# Fitting a nanobody to the helical face of a YlxR family protein

How do you grip a surface where charged and oily groups sit side by side? This site on the YlxR family protein from *Schaalia canis* is mostly helical, with a neighbouring loop, and it mixes alanine, leucine, proline and tryptophan with glutamate, glutamine and arginine. A binder has to cover nonpolar surface without stripping water from polar groups that get nothing in return.

Target sequence: MKNPSTSLAEQGEGEGDAEGHPRVAPQRTCAGCGGKASRNTLIRVVANADLHLVVDSQRALPGRGAWVHPAPECVAGAQQRRALPRLLKLPGAAPVPSEEFWRELALAALSEAPTASTHE

Starting nanobody (VHH): QVQLAESGGGLVQPGGSLRLSCSASGGNSDFGLMGWYRQAPGKQRELVASILNVGVTITNYADSVKGRFTISRDNVEKRVYLEMNNLKPEDTAVYYCNAVEGFKNYWGQGTQVTVSS

Predicted starting complex, target first:
């Protein structure tokens, strides 16, 4: 078969998530704690064209990614270290990450704690 | 060097209220994550409530305390509070303040809360 649609092939393949066998998923370093984990267990963050950070919940957005454990301490660590702009290689003039971005990231991290309630 | 100082524990009857306070000093000025844990005799230390401040404030509670406990913080004075209402005997434990700086957790020495008739 000569090249299935190039745009479709470039969207990524969903890397074997259906059966819980993501054995080939690459390792990534958490921006918060510096620990390594399979990318399938981490939250992906990218910069959009205007250099604003967004949470890439579908792991489908283009560009360089940074990764954070779904844990509130790793979200706090990533902010405190200012790690996300550095790992994404953003220029010094890039906007600071917005309050909306931090809220989205924090809420994504808390969704991994099914026994805890979130108020606020 | 981060130092945590807790206060506000004590003996209270069921249905009563207490307010715990914790001050943090030392270290850098940013504790993005602070919280309260507790440990009853014979049980593992468990999260009670946490408060994450990363430009917005997000709170998280253990199911056993939701609706009864409220965590809050004063970012200027580096204090965190736990308002505990409608206390029950099962809330009896040593309560520990927690703060996270960098990748390191800091703990207070704990304050006893005893809920008993």
């Amino acid at each position: 078969m000569k090249n299935p649609s190039t745009s479709l092939a470039e969207q990524g393949e969903g890397e074997g998530d259906a059966e819980g066998h993501p054995r080939v998923a690459p390792q990534r370093t958490c921006a918060g704690c510096g620990g390594k984990a399979s990318r399938n267990t981490l939250i992906r963050v990218v910069a959009n064209a205007d250099l604003h950070l967004v949470v890439d919940s579908q792991r489908a957005l283009p560009g360089r990614g940074a990764w954070v454990h779904p844990a509130p301490e790793c979200v706090a660590g990533a902010q405190q270290r200012r790690a996300l702009p550095r790992l994404l290689k953003l220029p010094g003039a890039a906007p600071v990450p917005s309050e909306e971005f931090w809220r989205e990231l924090a809420l994504a991290a808390l969704s991994e704690a099914p026994t805890a309630s979130t108020h606020e | 060097q981060v130092q945590l100082a807790e206060s506000g524990g004590g003996l209270v009857q069921p249905g009563g209220s207490l307010r715990l306070s914790c001050s943090a000093s030392g270290g850098n000025s940013d504790f993005g994550l602070m919280g309260w844990y507790r440990q009853a005799p014979g049980k593992q230390r468990e999260l009670v409530a946490s408060i994450l401040n990363v430009g917005v404030t997000i709170t998280n509670y253990a199911d056993s305390v939701k609706g009864r406990f409220t965590i809050s913080r004063d970012n200027v004075e580096k204090r965190v509070y736990l308002e505990m209402n409608n206390l029950k005997p099962e809330d009896t434990a040593v309560y520990y303040c927690n703060a996270v700086e960098g990748f390191k957790n800091y703990w207070g020495q704990g304050t006893q809360v005893t809920v008993s008739s």

All structures and effects on binding described here come from computation, not from experiments. Residues are numbered sequentially along each chain, not by an antibody scheme. Mutations are always in the binder, and each candidate is compared with its parent, the best design so far.

## 1. L33I and E101Q

Combining L33I with E101Q is predicted to be damaging. In the parent, CDR1 residue L33 rests against target P72 and E73, while E101 in CDR3 only grazes target Q80. The candidate cannot be placed reliably on the target. Isoleucine branches closer to the backbone than leucine and may fit less well, but the lost charge could also matter.

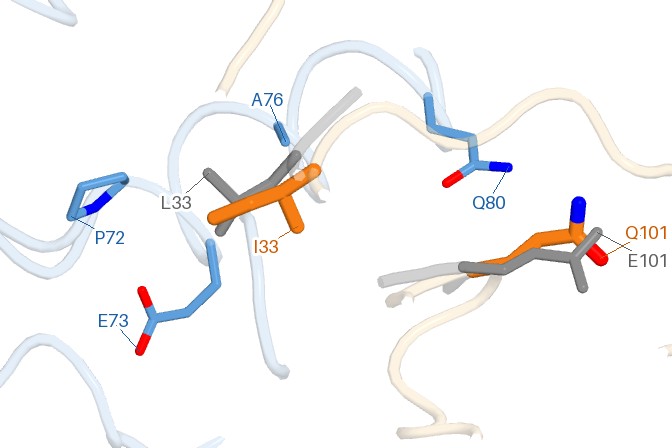
L33I and E101Q near target P72, E73, A76 and Q80, with old side chains in gray, new ones in orange and target residues in blue. Throughout, dashed lines are the polar contacts of just the one model drawn; the discussion ignores those that don't recur across predictions.

## 2. L33A and G102V

L33A with G102V is also predicted to be damaging. Alanine removes most of the side chain that covers target P72 and E73. Valine replaces a CDR3 glycine whose backbone hydrogen-bonds to target Q80, and may restrict the loop's shape. With no dependable model of the complex, either could be responsible, and the starting design remains the parent.

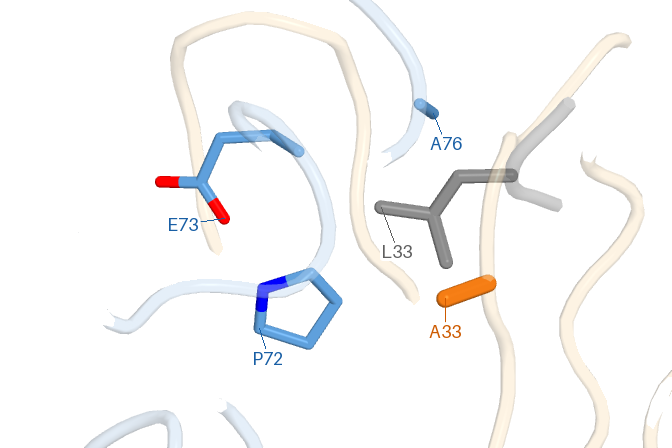
L33A beside target P72, E73 and A76.

## 3. G32P and V54I

Together, G32P and V54I are predicted to be advantageous. In CDR1, proline packs against target A76, which glycine hardly reaches. In CDR2, V54 contacts target V75, Q79 and W102, whereas I54 lies against A76 and W102 and makes a backbone hydrogen bond to Q79.

The binder also shifts, so that its F103 gains target E73 and C74 while its L52 loses packing against A76. Extra nonpolar surface and a stiffer CDR1 plausibly help, although their shares cannot be separated. Both mutations are carried forward.

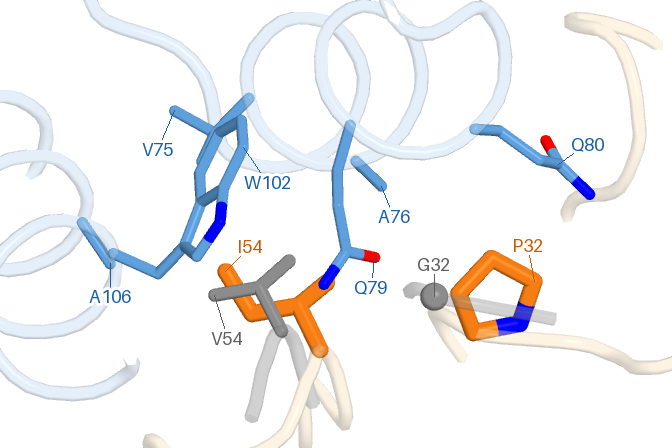
V54I and G32P with target V75, A76, Q79, Q80 and W102.

## 4. V56G and F103I

The V56G and F103I pair is predicted to be severely damaging. The parent's V56, in CDR2, leans on target E99 and R103. Its F103, in CDR3, spans target loop residues G32 and C33 and helix residues E73, C74 and G77. No credible binding arrangement emerges for the candidate, perhaps because two separate patches lose packing surface at once.

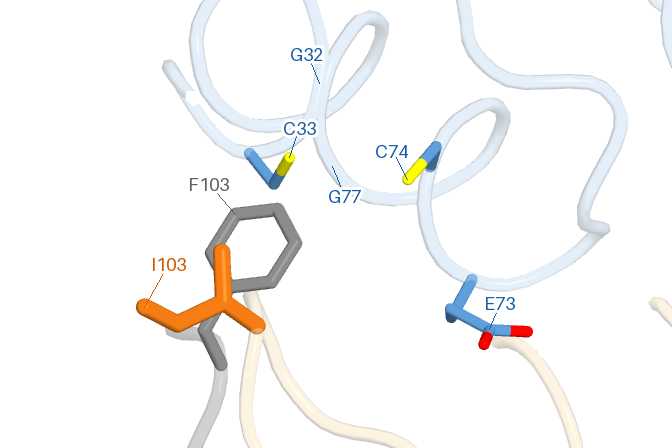
F103I among target G32, C33, E73, C74 and G77.

## 5. V100F

On its own, V100F is predicted to be strongly advantageous. Valine at this CDR3 position scarcely reaches target E73, while phenylalanine packs against it.

An aromatic ring beside glutamate may look odd, but glutamate has two methylene groups before its charged tip. The ring may cover that stalk while leaving the carboxylate in water. As the only mutation, V100F earns the credit, and it joins the parent.

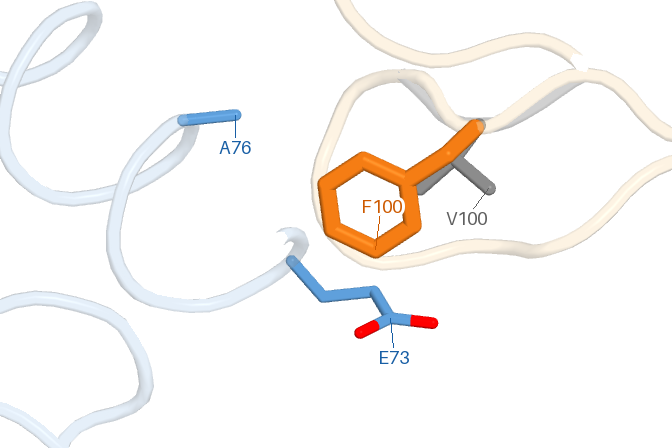
V100F next to target E73 and A76.

## 6. P32W and I54S

Introducing P32W and I54S is predicted to be highly damaging. In the parent, P32 touches target A76 and Q80, and I54 covers target A76, Q79 and W102. The candidate's placement is uncertain. Tryptophan may be too bulky so close to the helix, and serine offers little hydrocarbon to replace isoleucine.

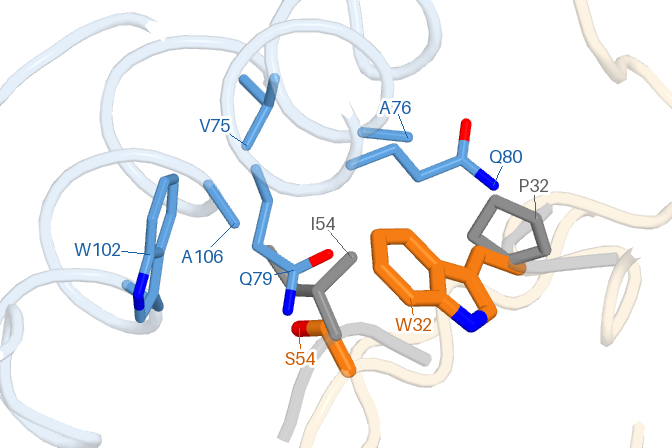
I54S and P32W laid onto the parent's pose, near target A76, Q79, Q80 and W102.

## 7. I58D and F103L

I58D plus F103L is predicted to be very damaging. The parent's I58, in CDR2, sits against target A106 and L107, a nonpolar patch where burying aspartate should be costly. Leucine meanwhile replaces the flat ring that lies on target G32, C33 and G77. Both explanations are inferences, since the candidate has no reliably modelled pose.

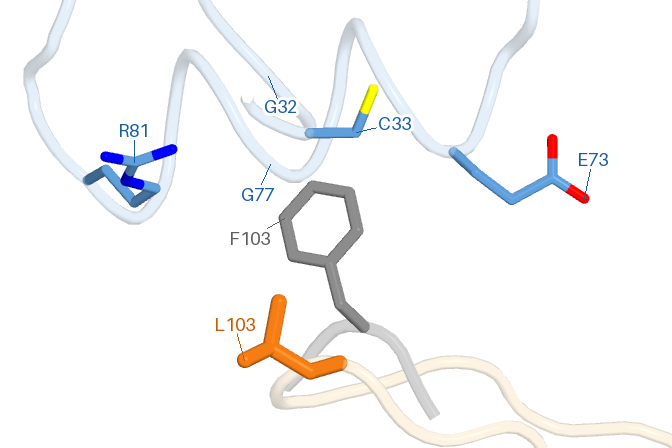
F103L overlaid on the parent's pose, with target G32, C33, E73, G77 and R81.

## 8. I58A and T59I

Pairing I58A with T59I is predicted to be severely damaging. Binder A58 gives up the packing on target A106 and L107 and merely brushes A106 and L110. Next door in CDR2, T59 has glancing contacts with target L110, H119 and E120, and I59 keeps only the one with L110.

The binder shifts and its F100 picks up target A76, evidently without making up the loss. Shortening residue 58 is the likelier cause, though it is not isolated.

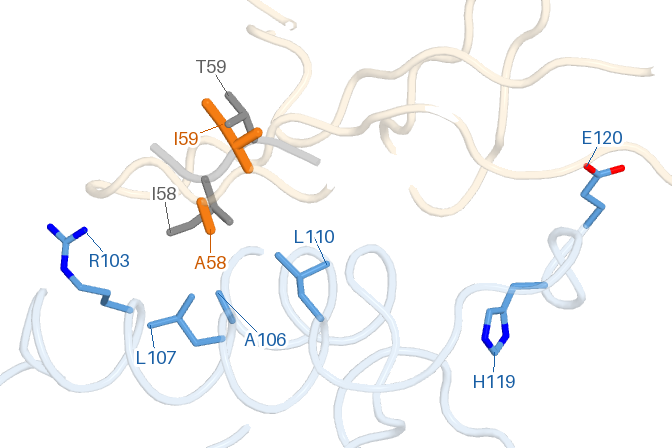
I58A and T59I with target A106, L107, L110, H119 and E120.

## 9. P32S and V56A

P32S with V56A is predicted to be strongly damaging. Binder S32 trades proline's packing on target A76 and Q80 for a hydrogen bond to Q80. Binder A56 still touches target E99 and R103, but elsewhere binder L52 and I58 lose their packing on target P72 and L107, respectively.

A new hydrogen bond need not be a net gain, because both partners could already bond to water. Here it seems insufficient to offset the thinner packing.

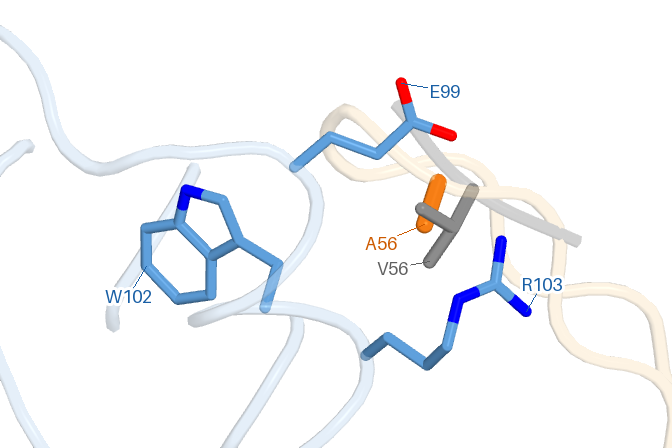
V56A beside target E99, W102 and R103.

## 10. I54K and G102I

The combination of I54K and G102I is predicted to be highly damaging. Lysine brings a charge to the spot where isoleucine meets target A76, Q79 and W102. G102I adds a branched side chain where the parent only skims target Q80. Charge burial and loop strain are both plausible, but the modelled complex is too uncertain to distinguish them.

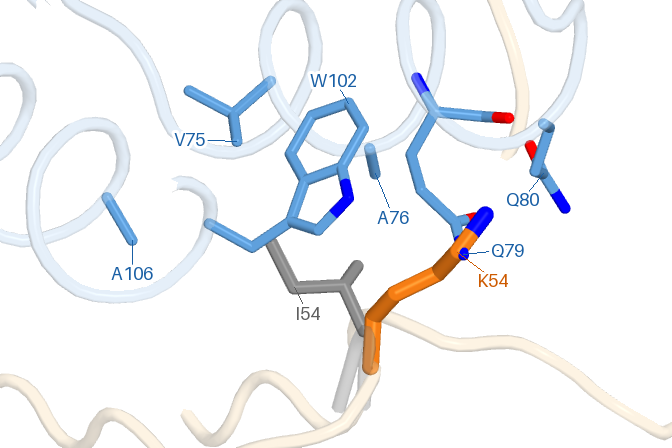
I54K placed on the parent's pose, near target V75, A76, Q79 and W102.

## 11. F100V and F103L

Making both F100V and F103L is predicted to be very damaging. Binder V100 again falls almost short of target E73, undoing the gain of candidate 5. Binder L103 keeps target C33 but loses G32 and G77. This suggests that leucine cannot span loop and helix as the ring does, although the reversion alone might explain much of the drop.

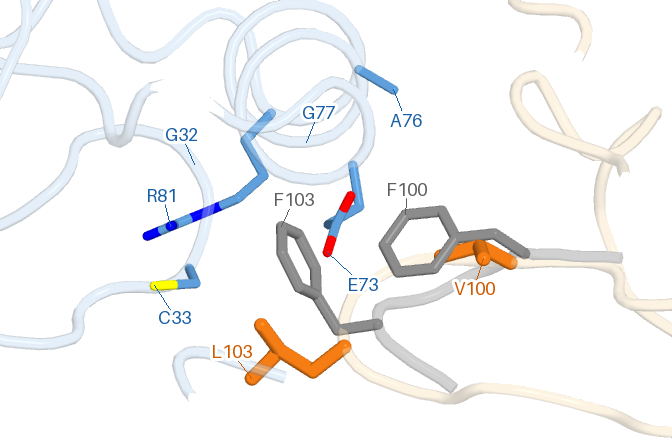
F103L and F100V with target G32, C33, E73, A76 and G77.

## 12. P32Y and I54K

P32Y together with I54K is predicted to be severely damaging. Both parent residues pack around target A76, and their replacements yield no trustworthy pose. As in candidate 6, a large aromatic at binder position 32 accompanies a polar residue at 54, so crowding cannot be told apart from lost hydrophobic contact.

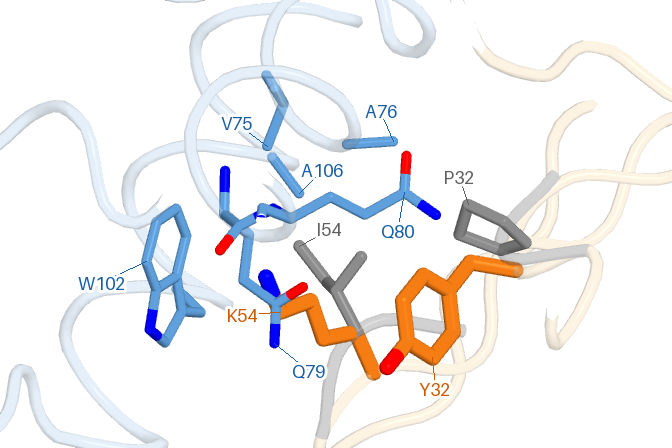
I54K and P32Y superimposed on the parent's pose, by target A76, Q79, Q80 and W102.

## 13. F103R

The single mutation F103R is predicted to be strongly damaging. The parent's ring lies over target G32, C33 and G77, and with arginine there the binder finds no convincing placement. Glycines leave the target's backbone exposed, which probably suits a flat, neutral ring better than a flexible, charged chain. This is direct support for keeping binder F103.

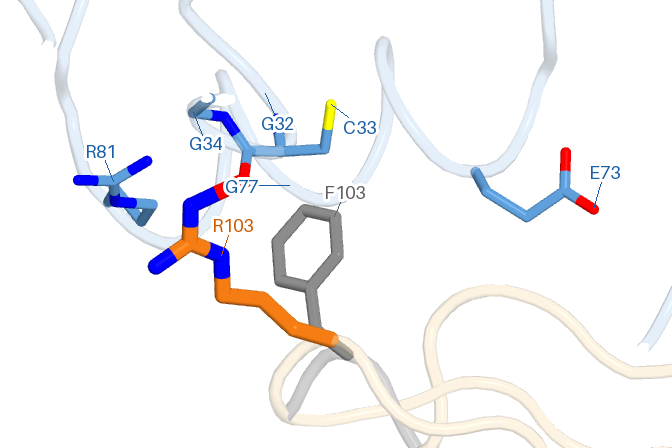
F103R near target G32, C33, G34, E73, G77 and R81.

## 14. T59L and G102D

T59L combined with G102D is predicted to be advantageous. Binder D102 forms a salt bridge with target R81, where glycine offers only a faint contact with Q80. Binder L59 stays peripheral, just grazing target L110, and binder L52 loses its packing on target P72.

Pairing opposite charges is the most evident explanation, but a contribution from L59 cannot be excluded. Both mutations pass into the new parent.

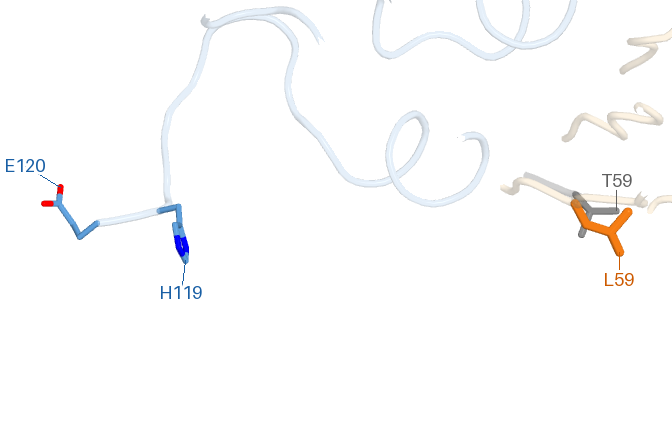
T59L with target H119 and E120.

## 15. I54L and G55K

I54L with G55K is predicted to be highly damaging. Leucine retains contact with target A76, Q79 and W102, but the backbone hydrogen bond to Q79 disappears. Binder G55 lightly touches target Q79 and E99, whereas K55 packs against target W102.

Moving the side-chain branch and replacing an adjacent glycine may distort CDR2 enough to outweigh that added contact.

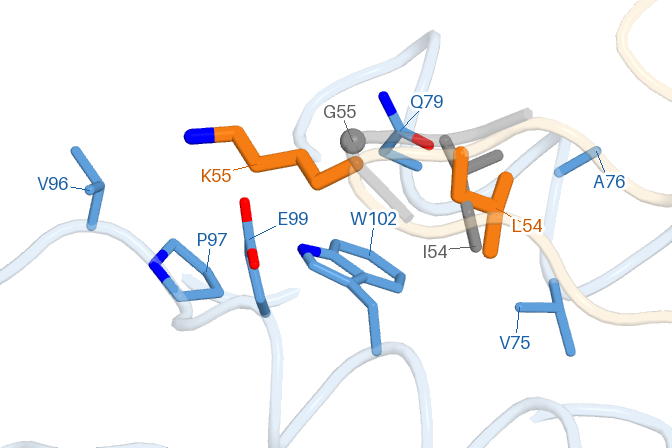
I54L and G55K among target A76, Q79, E99 and W102.

## 16. I58V

I58V is predicted to be tolerated, with essentially no net change. Isoleucine contacts target R103, A106 and L107, while valine keeps only A106. In apparent compensation, binder L52 regains target P72 and binder T57 makes a backbone hydrogen bond to target R103. A slightly smaller hydrophobic residue thus seems acceptable, but without a gain the parent keeps I58.

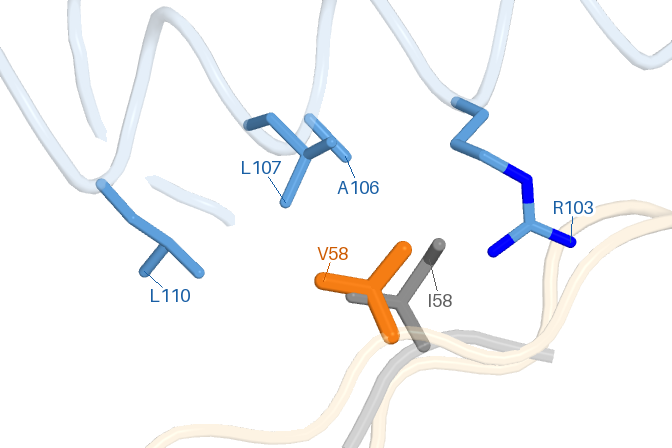
I58V beside target R103, A106, L107 and L110.

## 17. L52I and G55L

The L52I and G55L pair is predicted to be severely damaging. Both CDR2 residues make only marginal contacts in the parent: L52 with target P72, A76 and A106, and G55 with target Q79 and E99. The candidate has no dependable pose, and those contacts do not explain so large a loss. A change in loop shape is possible, especially as candidate 15 also replaces G55.

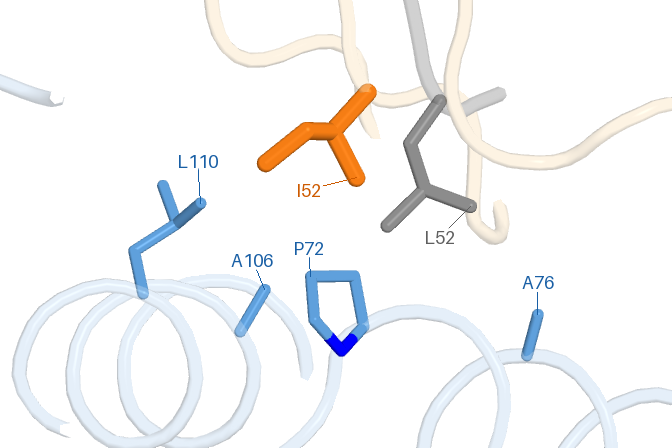
L52I near target P72, A76, A106 and L110.

## What this target wants from a binder

The best design is candidate 14, which carries G32P, V54I, T59L, V100F and G102D. It is predicted to bind far better than the starting nanobody, and its interface is modelled with confidence.

Final sequence: QVQLAESGGGLVQPGGSLRLSCSASGGNSDFPLMGWYRQAPGKQRELVASILNIGVTILNYADSVKGRFTISRDNVEKRVYLEMNNLKPEDTAVYYCNAFEDFKNYWGQGTQVTVSS

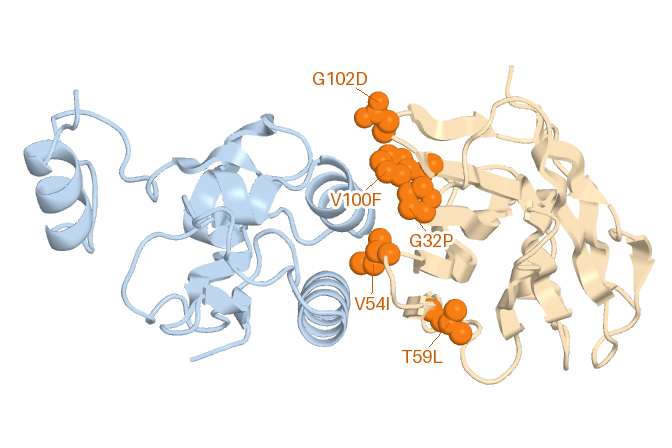
The whole final complex, with the target in pale blue, the binder in pale orange and side chains that differ from the start as orange spheres.

In CDR3, the predictions favor two aromatic rings and an acid. Binder F100 packs against target E73, and binder F103 stretches from the target's G32 and C33 to the adjacent helix. Single mutations support both rings. Binder D102 pairs with target R81, though its benefit is seen only alongside T59L.

In CDR1 and CDR2, they favor compact nonpolar side chains. Binder P32 and L33 cover target P72, E73 and A76, while binder I54 meets target A76 and W102 and makes a backbone hydrogen bond to Q79. Binder V56 and I58 follow the target helix from E99 to L107, with valine also acceptable at 58. Framework residue N60 extends the contact to target L110.

The predictions disfavor arginine at binder position 103 and valine in place of F100. They also go against candidates with large aromatics or serine at 32, polar residues at 54, smaller residues at 56, alanine or aspartate at 58, or replacements for L33 or G55, although those warnings all come from paired mutations. The favored pattern is close nonpolar packing, even against charged residues, with added charge placed where it has a partner.